Designing a minibinder for the copper chaperone PCu(A)C

The target is the copper chaperone PCu(A)C from Crenobacter sp. SG2303.

Target sequence: MLNRLLATACLCLALPALAQDFHAGNIAISHPWSRSTAPTVNVGGAYLAISNHGKQPDTLLSASSPRAGMVELHQNLNQNGVLKMRELKDGLVIAPGQTVALQPGGAHLMLMELAKPLKSGEHFPLTLTFKRAGKVTVEVSVDDGAAAGDAHQH

Starting binder sequence: DERRKKLKIYLNFLVMEPTEENVKKVRKALTEEEARELLQMMLEKFIETGEPMYLMFFVVMYKLLQ

Folding the sequences together gives this model.
Amino acid sequence: MLNRLLATACLCLALPALAQDFHAGNIAISHPWSRSTAPTVNVGGAYLAISNHGKQPDTLLSASSPRAGMVELHQNLNQNGVLKMRELKDGLVIAPGQTVALQPGGAHLMLMELAKPLKSGEHFPLTLTFKRAGKVTVEVSVDDGAAAGDAHQH
Amino acid sequence: DERRKKLKIYLNFLVMEPTEENVKKVRKALTEEEARELLQMMLEKFIETGEPMYLMFFVVMYKLLQ
């Protein structure tokens, strides 16, 4: 009984160490996360923040993951109370000094043709292709966007 | 066609964020004709997959179109 309690306590201390930033050139990627999906659903979302610390604009052109047959960049725009949704076929521009958030209700990465459902606690690779910075592969954390966001700073 | 592609984007958004409030937001963003086509797509997905979220989408949208 006591040994099982000690082992459980040790495992609970691992969560705060999982927060990571990812870098390619002047681009930083923060807090990549996704929600778990229902068992028969083959579509999911990925969310993250992109910061451009350079003096030149950059563009997120595309993304890919071995977990999905296709990844698309989509945007939700709220124009005078009307929600418009569209694919960003020409990519997403990040101006010098700008941070752009991909988040629920805004821009996001749509993971289509998932090979298997996304389950809580999983991590999966996502490769982002930038016009200037090139490719960066991040590790997406499934199901703890609030905890991943809470893991930091201030 | 472009209309069906548009409606697939809205349906995939609902799958990612499956709430009754979001079905209501989607209804507001569509014409009645587009919403009725999406309603049909929701039923088709429920029949194809058996996933309860598609049935919830269908019921909420059906009520909004009455």

All structures and binding effects described here are predicted by computer, and none is measured in a laboratory.

Q: Asn12, in the binder's first helix, rests against the target's Val43 and Met110. With N12Q, is binding tightened or loosened?

A: Loosened, by the look of the prediction, so the starting sequence remains the working design. Gln12 touches the same residues, but the binder's Tyr10 loses its hydrogen bond to the backbone of target Met85. The longer side chain may nudge the helix out of place.

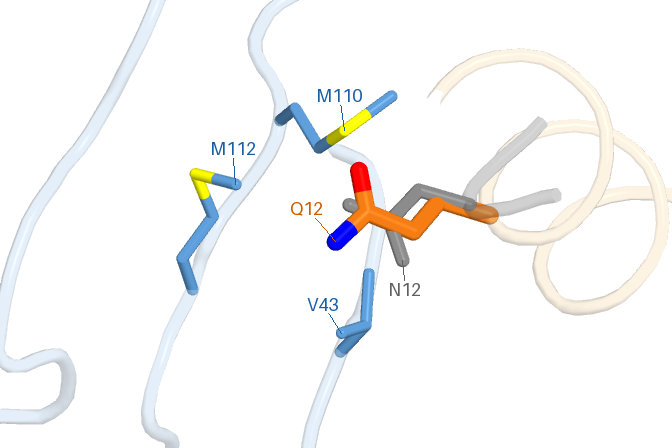
N12Q, with the old side chain in gray, the new one in orange, and the target's Val43, Met110 and Met112 in blue. In every panel, a dashed line is a polar contact in that particular model; the discussion ignores those that don't recur across predictions.

Q: Lys25, in the binder's second helix, lies against the target's Leu83. What's the verdict on K25R?

A: Neutral. Predicted binding is about the same, and the edit is not kept. Arg25 only grazes Leu83, while the binder's Phe13 picks up a contact with target Asn76. One long, positive side chain seems to serve much like another here.

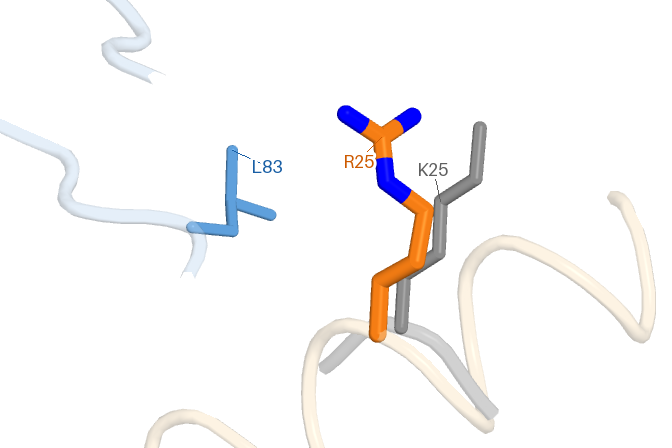
K25R beside the target's Leu83.

Q: Glu17, in a binder loop, forms a salt bridge with the target's Arg35, hydrogen-bonds to Tyr47 and touches Pro104. Does E17F damage binding?

A: It does; predicted binding suffers, and Glu17 stays. The variant cannot be placed reliably on the target, so its contacts are unknown. Phenylalanine has neither a charge for Arg35 nor an oxygen for Tyr47, which probably accounts for the loss.

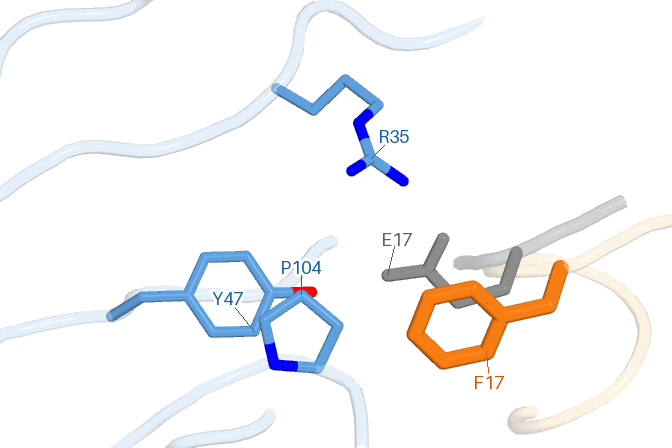
E17F with the target's Arg35, Tyr47 and Pro104.

Q: Does N12R, which replaces the small amide beside the target's Val43 and Met110 with a long cation, weaken or strengthen binding?

A: It weakens binding in the model and is dropped. Arg12 keeps both contacts and reaches target Met112, and the binder's Lys5 is no longer near the like-charged target Lys89. Those changes sound helpful, but burying a charge among hydrophobic side chains may cost more than they return.

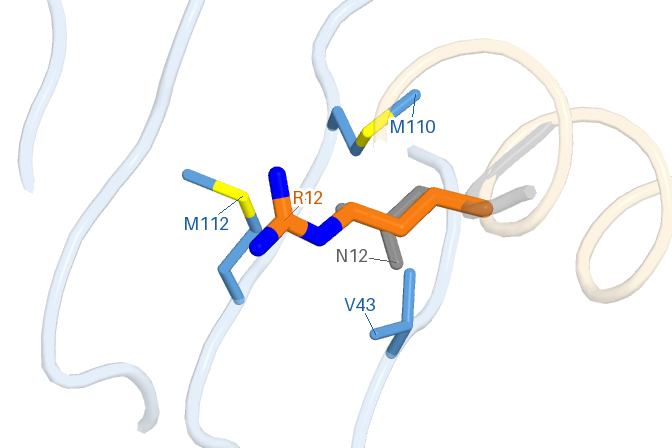
N12R with the target's Val43, Met110 and Met112.

Q: Tyr10, in the binder's first helix, leans on the target's Met85 and hydrogen-bonds to the backbone of Leu83 and Met85. With Y10M, is binding tightened or loosened?

A: Seemingly neither, going by the prediction, and Tyr10 stays. Met10 gives up the hydrogen bonds but still meets Met85. Perhaps a flexible hydrophobic side chain fits well enough to make up the difference.

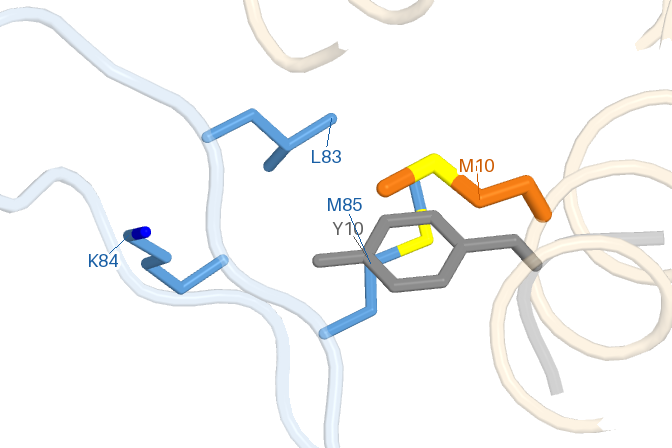
Y10M with the target's Leu83, Lys84 and Met85.

Q: Glu51, in a binder loop, hydrogen-bonds to the target's Thr40 and touches Val41. What's the verdict on E51I?

A: Unfavourable, with weaker predicted binding, so it is set aside. Ile51 sits against both residues but cannot make the side-chain hydrogen bond. This target loop appears to prefer a polar partner here.

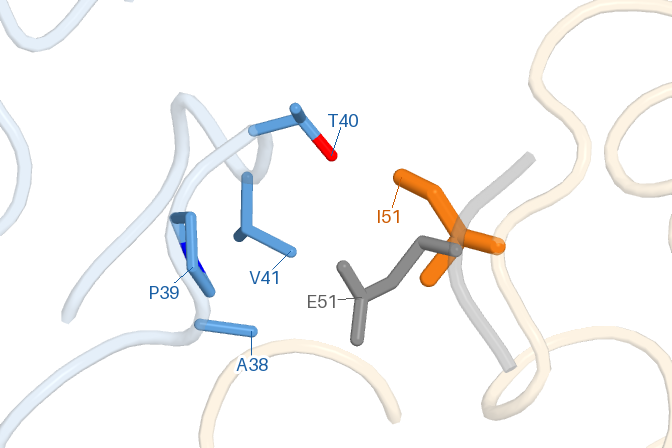
E51I with the target's Ala38, Pro39, Thr40 and Val41.

Q: N12E places a negative charge where the binder's Asn12 meets the target's Val43 and Met110. Does it damage binding?

A: It does; computed binding suffers, and Asn12 stays. Glu12 keeps both contacts, and binder Lys5 again parts from target Lys89. With neutral, positive and negative replacements all faring worse, their shared extra length is a plausible cause, perhaps compounded by charge.

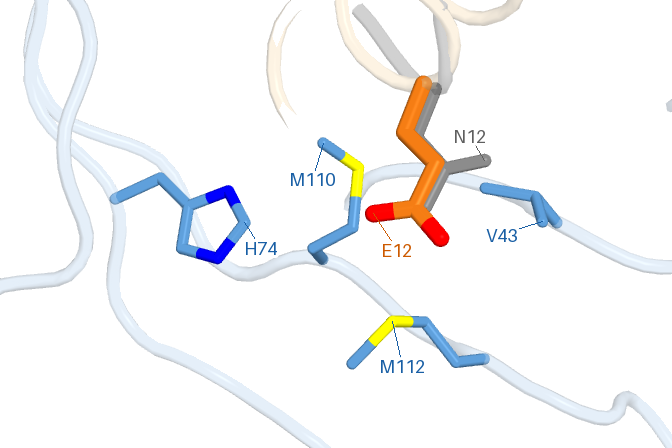
N12E with the target's Val43, His74, Met110 and Met112.

Q: Ala29, in the binder's second helix, touches the target's Leu83. Does A29M weaken or strengthen binding?

A: It is predicted to weaken binding and is discarded. Met29 still touches Leu83, but the binder's Tyr10 loses its hydrogen bond to that residue's backbone. The added bulk may push the target strand away.

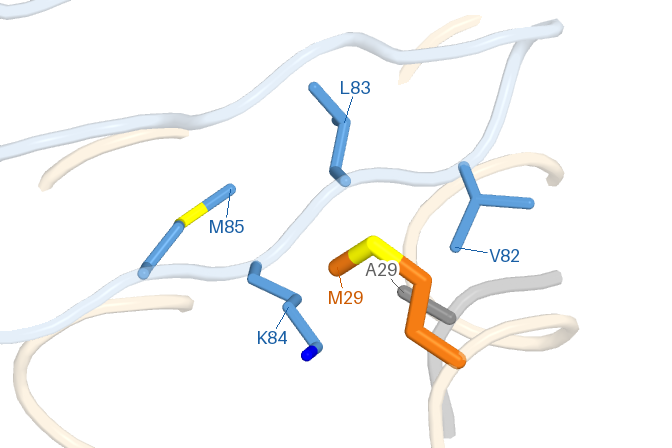
A29M with the target's Val82, Leu83, Lys84 and Met85.

Q: A29L puts a branched side chain in place of that same alanine against target Leu83. Is binding tightened or loosened?

A: Loosened, the prediction suggests, and Ala29 stays. No dependable bound arrangement emerges. Taken with the methionine result, this implies little spare room between the helix and the strand.

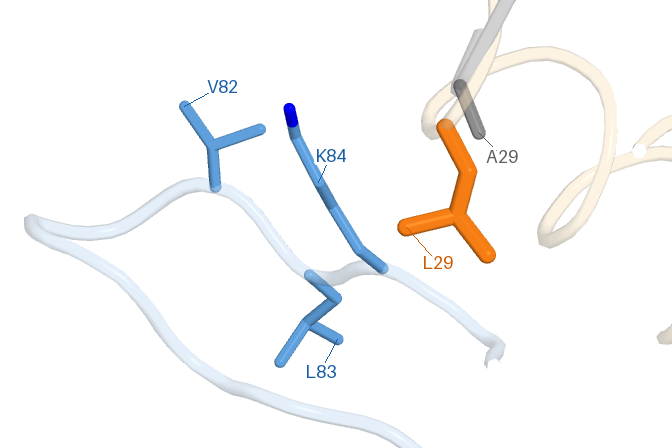
A29L with the target's Val82, Leu83 and Lys84.

Q: The binder's Ile9 touches target His74 and Met85, its Phe13 touches Met85, and its Glu17 engages Arg35, Tyr47 and Pro104. What's the verdict on I9F, F13I and E17D together?

A: Unfavourable: predicted binding is weaker, and none is kept. The variant's position on the target is too uncertain to give contacts. Aspartate may fall short of glutamate's partners, or the reshaped hydrophobic pair may fit poorly, but no single edit can be blamed.

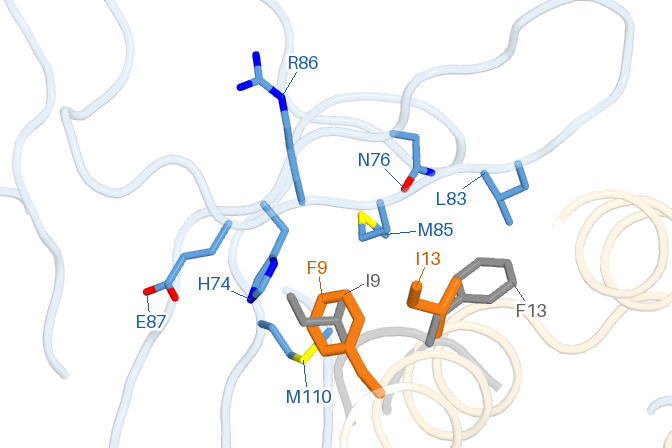
I9F and F13I with nearby target residues, including His74, Asn76, Leu83 and Met85.

Q: The binder's Phe13 rests on target Met85, its Glu17 engages Arg35, Tyr47 and Pro104, and its Glu51 meets Thr40 and Val41. Does combining F13Y, E17L and E51Y damage binding?

A: It does; modelled binding suffers, and the working design is unchanged. Again the model settles on no trustworthy placement. Removing both glutamates may strip away useful polar anchors, though the effects of the three edits cannot be separated.

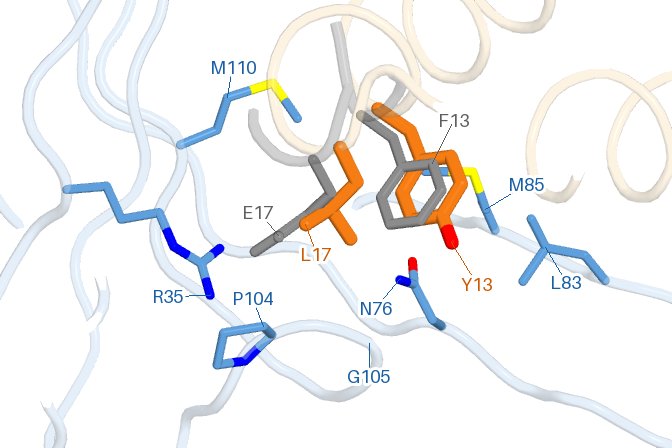
F13Y and E17L with nearby target residues, including Arg35, Met85, Pro104 and Gly105.

Q: K25G removes the binder side chain that lies against the target's Leu83. Does it weaken or strengthen binding?

A: It strengthens predicted binding, and this variant becomes the working design. Gly25 forms a backbone-to-backbone hydrogen bond with Leu83. The binder's Asn22, Lys28 and Phe13 gain contacts with target Leu83, Val82 and Asn76, respectively, and its Lys5 is no longer close to target Lys89. In exchange, binder Ile9 leaves Met85 and Tyr10 loses its bond to Leu83.

Glycine usually destabilizes a helix, but here it probably lets the target strand come closer than lysine or arginine allows.

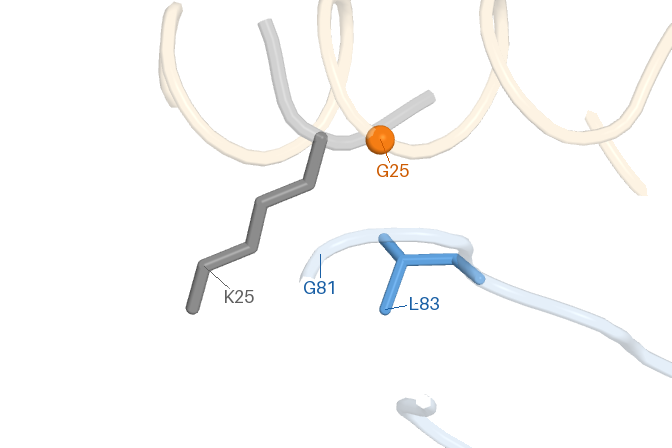
K25G with the target's Gly81 and Leu83.

Q: The binder's Tyr10 now touches target Met85 and hydrogen-bonds to its backbone. With Y10F, is binding tightened or loosened?

A: Loosened, by the look of the model, so Tyr10 stays. Phe10 keeps the contact without the hydrogen bond, and binder Asn22 loses touch with target Leu83. Methionine also lacks the hydroxyl, yet is tolerated in the starting design. A rigid ring may be less able to compensate, or the bond may matter more with Gly25 present.

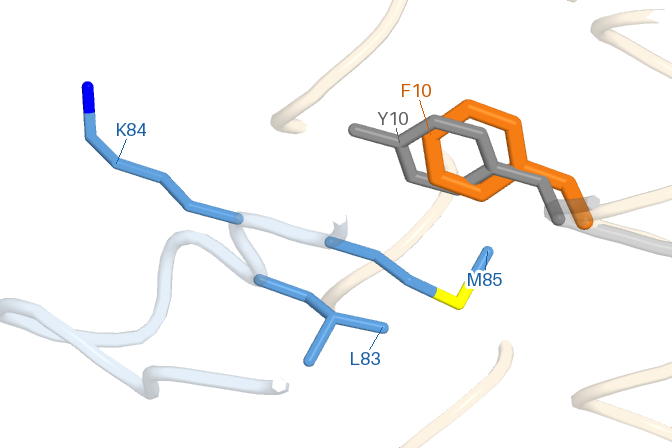
Y10F with the target's Leu83, Lys84 and Met85.

Q: What's the verdict on E51Q, which removes the charge from the binder residue that hydrogen-bonds to target Thr40 and touches Val41?

A: Neutral. Computed binding is essentially unchanged, and Glu51 stays. Gln51 bonds to the backbone of target Pro39 instead, while the backbone of binder Thr49 bonds to Thr40. The binder's Val15 and Met53 lose contact with Val41, and its Lys5 returns near target Lys89. Set beside the isoleucine result, this suggests that hydrogen bonding matters more than charge at position 51.

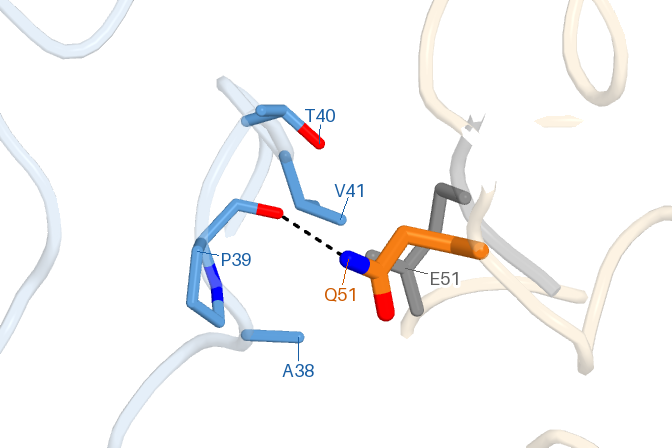
E51Q with the target's Ala38, Pro39, Thr40 and Val41.

Q: Met16, in the binder's first helix, covers the target's Gly44 and Gly45 and touches His108 and Met110. Does M16I damage binding?

A: It doesn't; predicted binding improves, and M16I joins K25G in the working design. Ile16 keeps those contacts and adds target Val43, although binder Glu51 loses touch with Val41. The glycines leave a stretch of strand without side chains, which a compact, branched residue probably fills more snugly than flexible methionine.

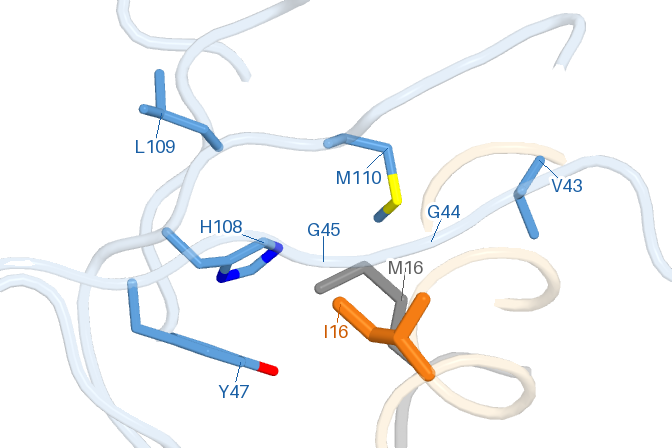
M16I with nearby target residues, including Val43, Gly44, Gly45, His108 and Met110.

Q: Lys63, in the binder's fourth helix, makes no lasting contact with the target. Does K63A weaken or strengthen binding?

A: Neither; predicted binding is steady, and the edit is not adopted. Ala63 is also clear of the target, which likely explains the indifference.

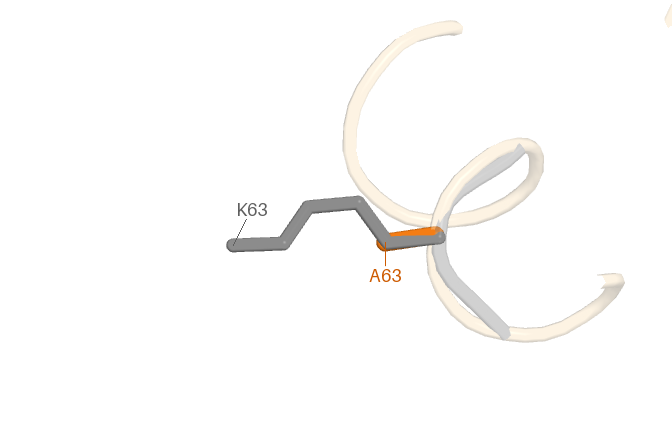
K63A, with no target residue close enough to be drawn.

Q: The binder's Ile9 touches target His74, its Asn12 touches Val43 and Met110, and its Gly25 bonds to the Leu83 backbone. With I9S, N12L and G25Y together, is binding tightened or loosened?

A: Greatly loosened, according to the prediction, and all three are dropped. Ser9 only brushes Met85, Leu12 keeps just Val43, and Tyr25 trades the backbone bond for contacts with target Asn78 and Gly81. The binder's Tyr10 and Ala29 now touch Leu83, but Tyr10 loses its bond to Met85, and binder Asn22 and Lys28 lose Leu83 and Val82.

Bulk at position 25 plausibly undoes the close approach that glycine permits, though the other edits may share the blame.

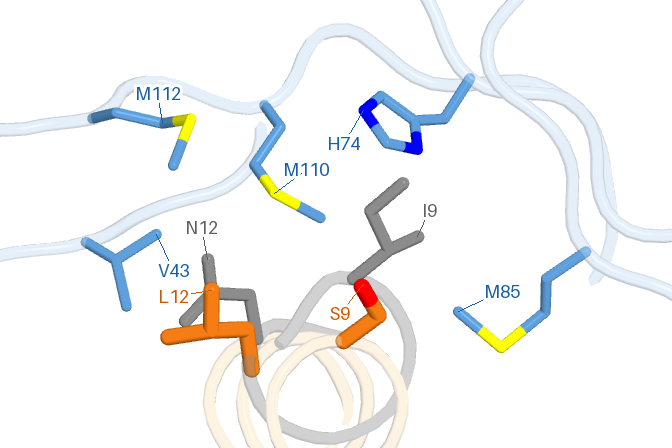
N12L and I9S with the target's Val43, His74, Met85, Met110 and Met112.

Q: The binder's Ile9 touches target His74, its Phe13 touches Asn76, Leu83 and Met85, and Glu32 in its third helix has no regular target partner. What's the verdict on I9M, F13Y and E32D together?

A: Favourable: predicted binding improves, and all three enter the working design. Met9 reaches Met85 and Arg86 as well as His74. Tyr13 keeps the ring's contacts, adds His108 and hydrogen-bonds to the backbone of Gly105, while Asp32 stays clear of the target.

Elsewhere, binder Glu17 gives up a bond to the Gly105 backbone and regains its salt bridge with Arg35, which had lapsed along the way. Binder Ala29 meets target Lys84, and Ile16 leaves His108. Methionine's reach and tyrosine's hydroxyl are plausible contributors, but neither is tested alone, and F13Y also appears in a variant predicted to bind less well.

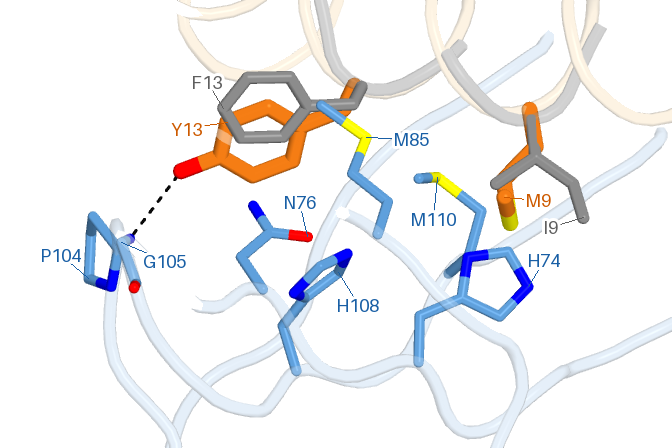
F13Y and I9M with nearby target residues, including His74, Asn76, Met85, Gly105 and His108.

The best design overall carries I9M, F13Y, M16I, K25G and E32D. It is predicted to bind far better than the starting design, and its interface is modelled with confidence.

Final binder sequence: DERRKKLKMYLNYLVIEPTEENVKGVRKALTDEEARELLQMMLEKFIETGEPMYLMFFVVMYKLLQ

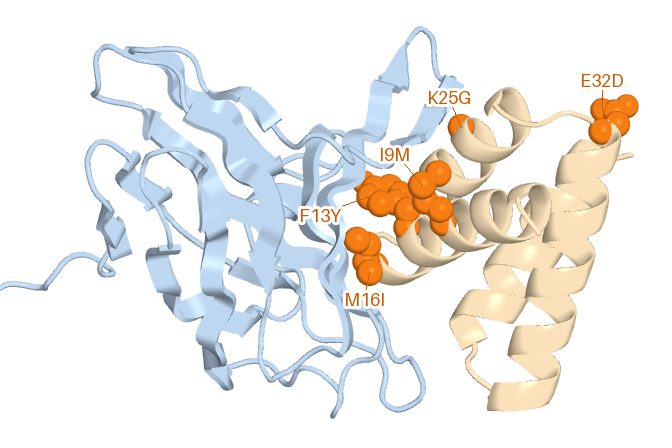
The final complex, with the target in pale blue, the binder in pale orange, and side chains that differ from the start as orange spheres.

Q: What does this target want from a binder?

A: The predictions favour a first helix that fits closely against the target's strands. That means compact, hydrophobic isoleucine at binder position 16, over target Val43, Gly44, Gly45 and Met110, with short, neutral asparagine beside it at 12. Around target Met85 they favour Met9, Tyr10 and Tyr13, the tyrosines offering both packing and hydrogen bonds to the target backbone. The support for Met9 and Tyr13 comes only from a combined variant.

On the second helix, small residues do best near target Leu83 and Lys84: glycine at 25 and alanine at 29. In the loops, the predictions favour glutamate at 17 for target Arg35 and Tyr47, and a hydrogen-bonding glutamate or glutamine at 51 near Pro39 and Thr40. The binder's Val15 and Met53 add hydrophobic contact with target Val41, though neither is varied.

The predictions argue against longer or charged side chains at 12, bulk at 25 or 29, phenylalanine at 10, and hydrophobic replacements at 17 or 51. Extra contacts alone are a poor guide, since a residue can touch more of this target and still lower predicted binding.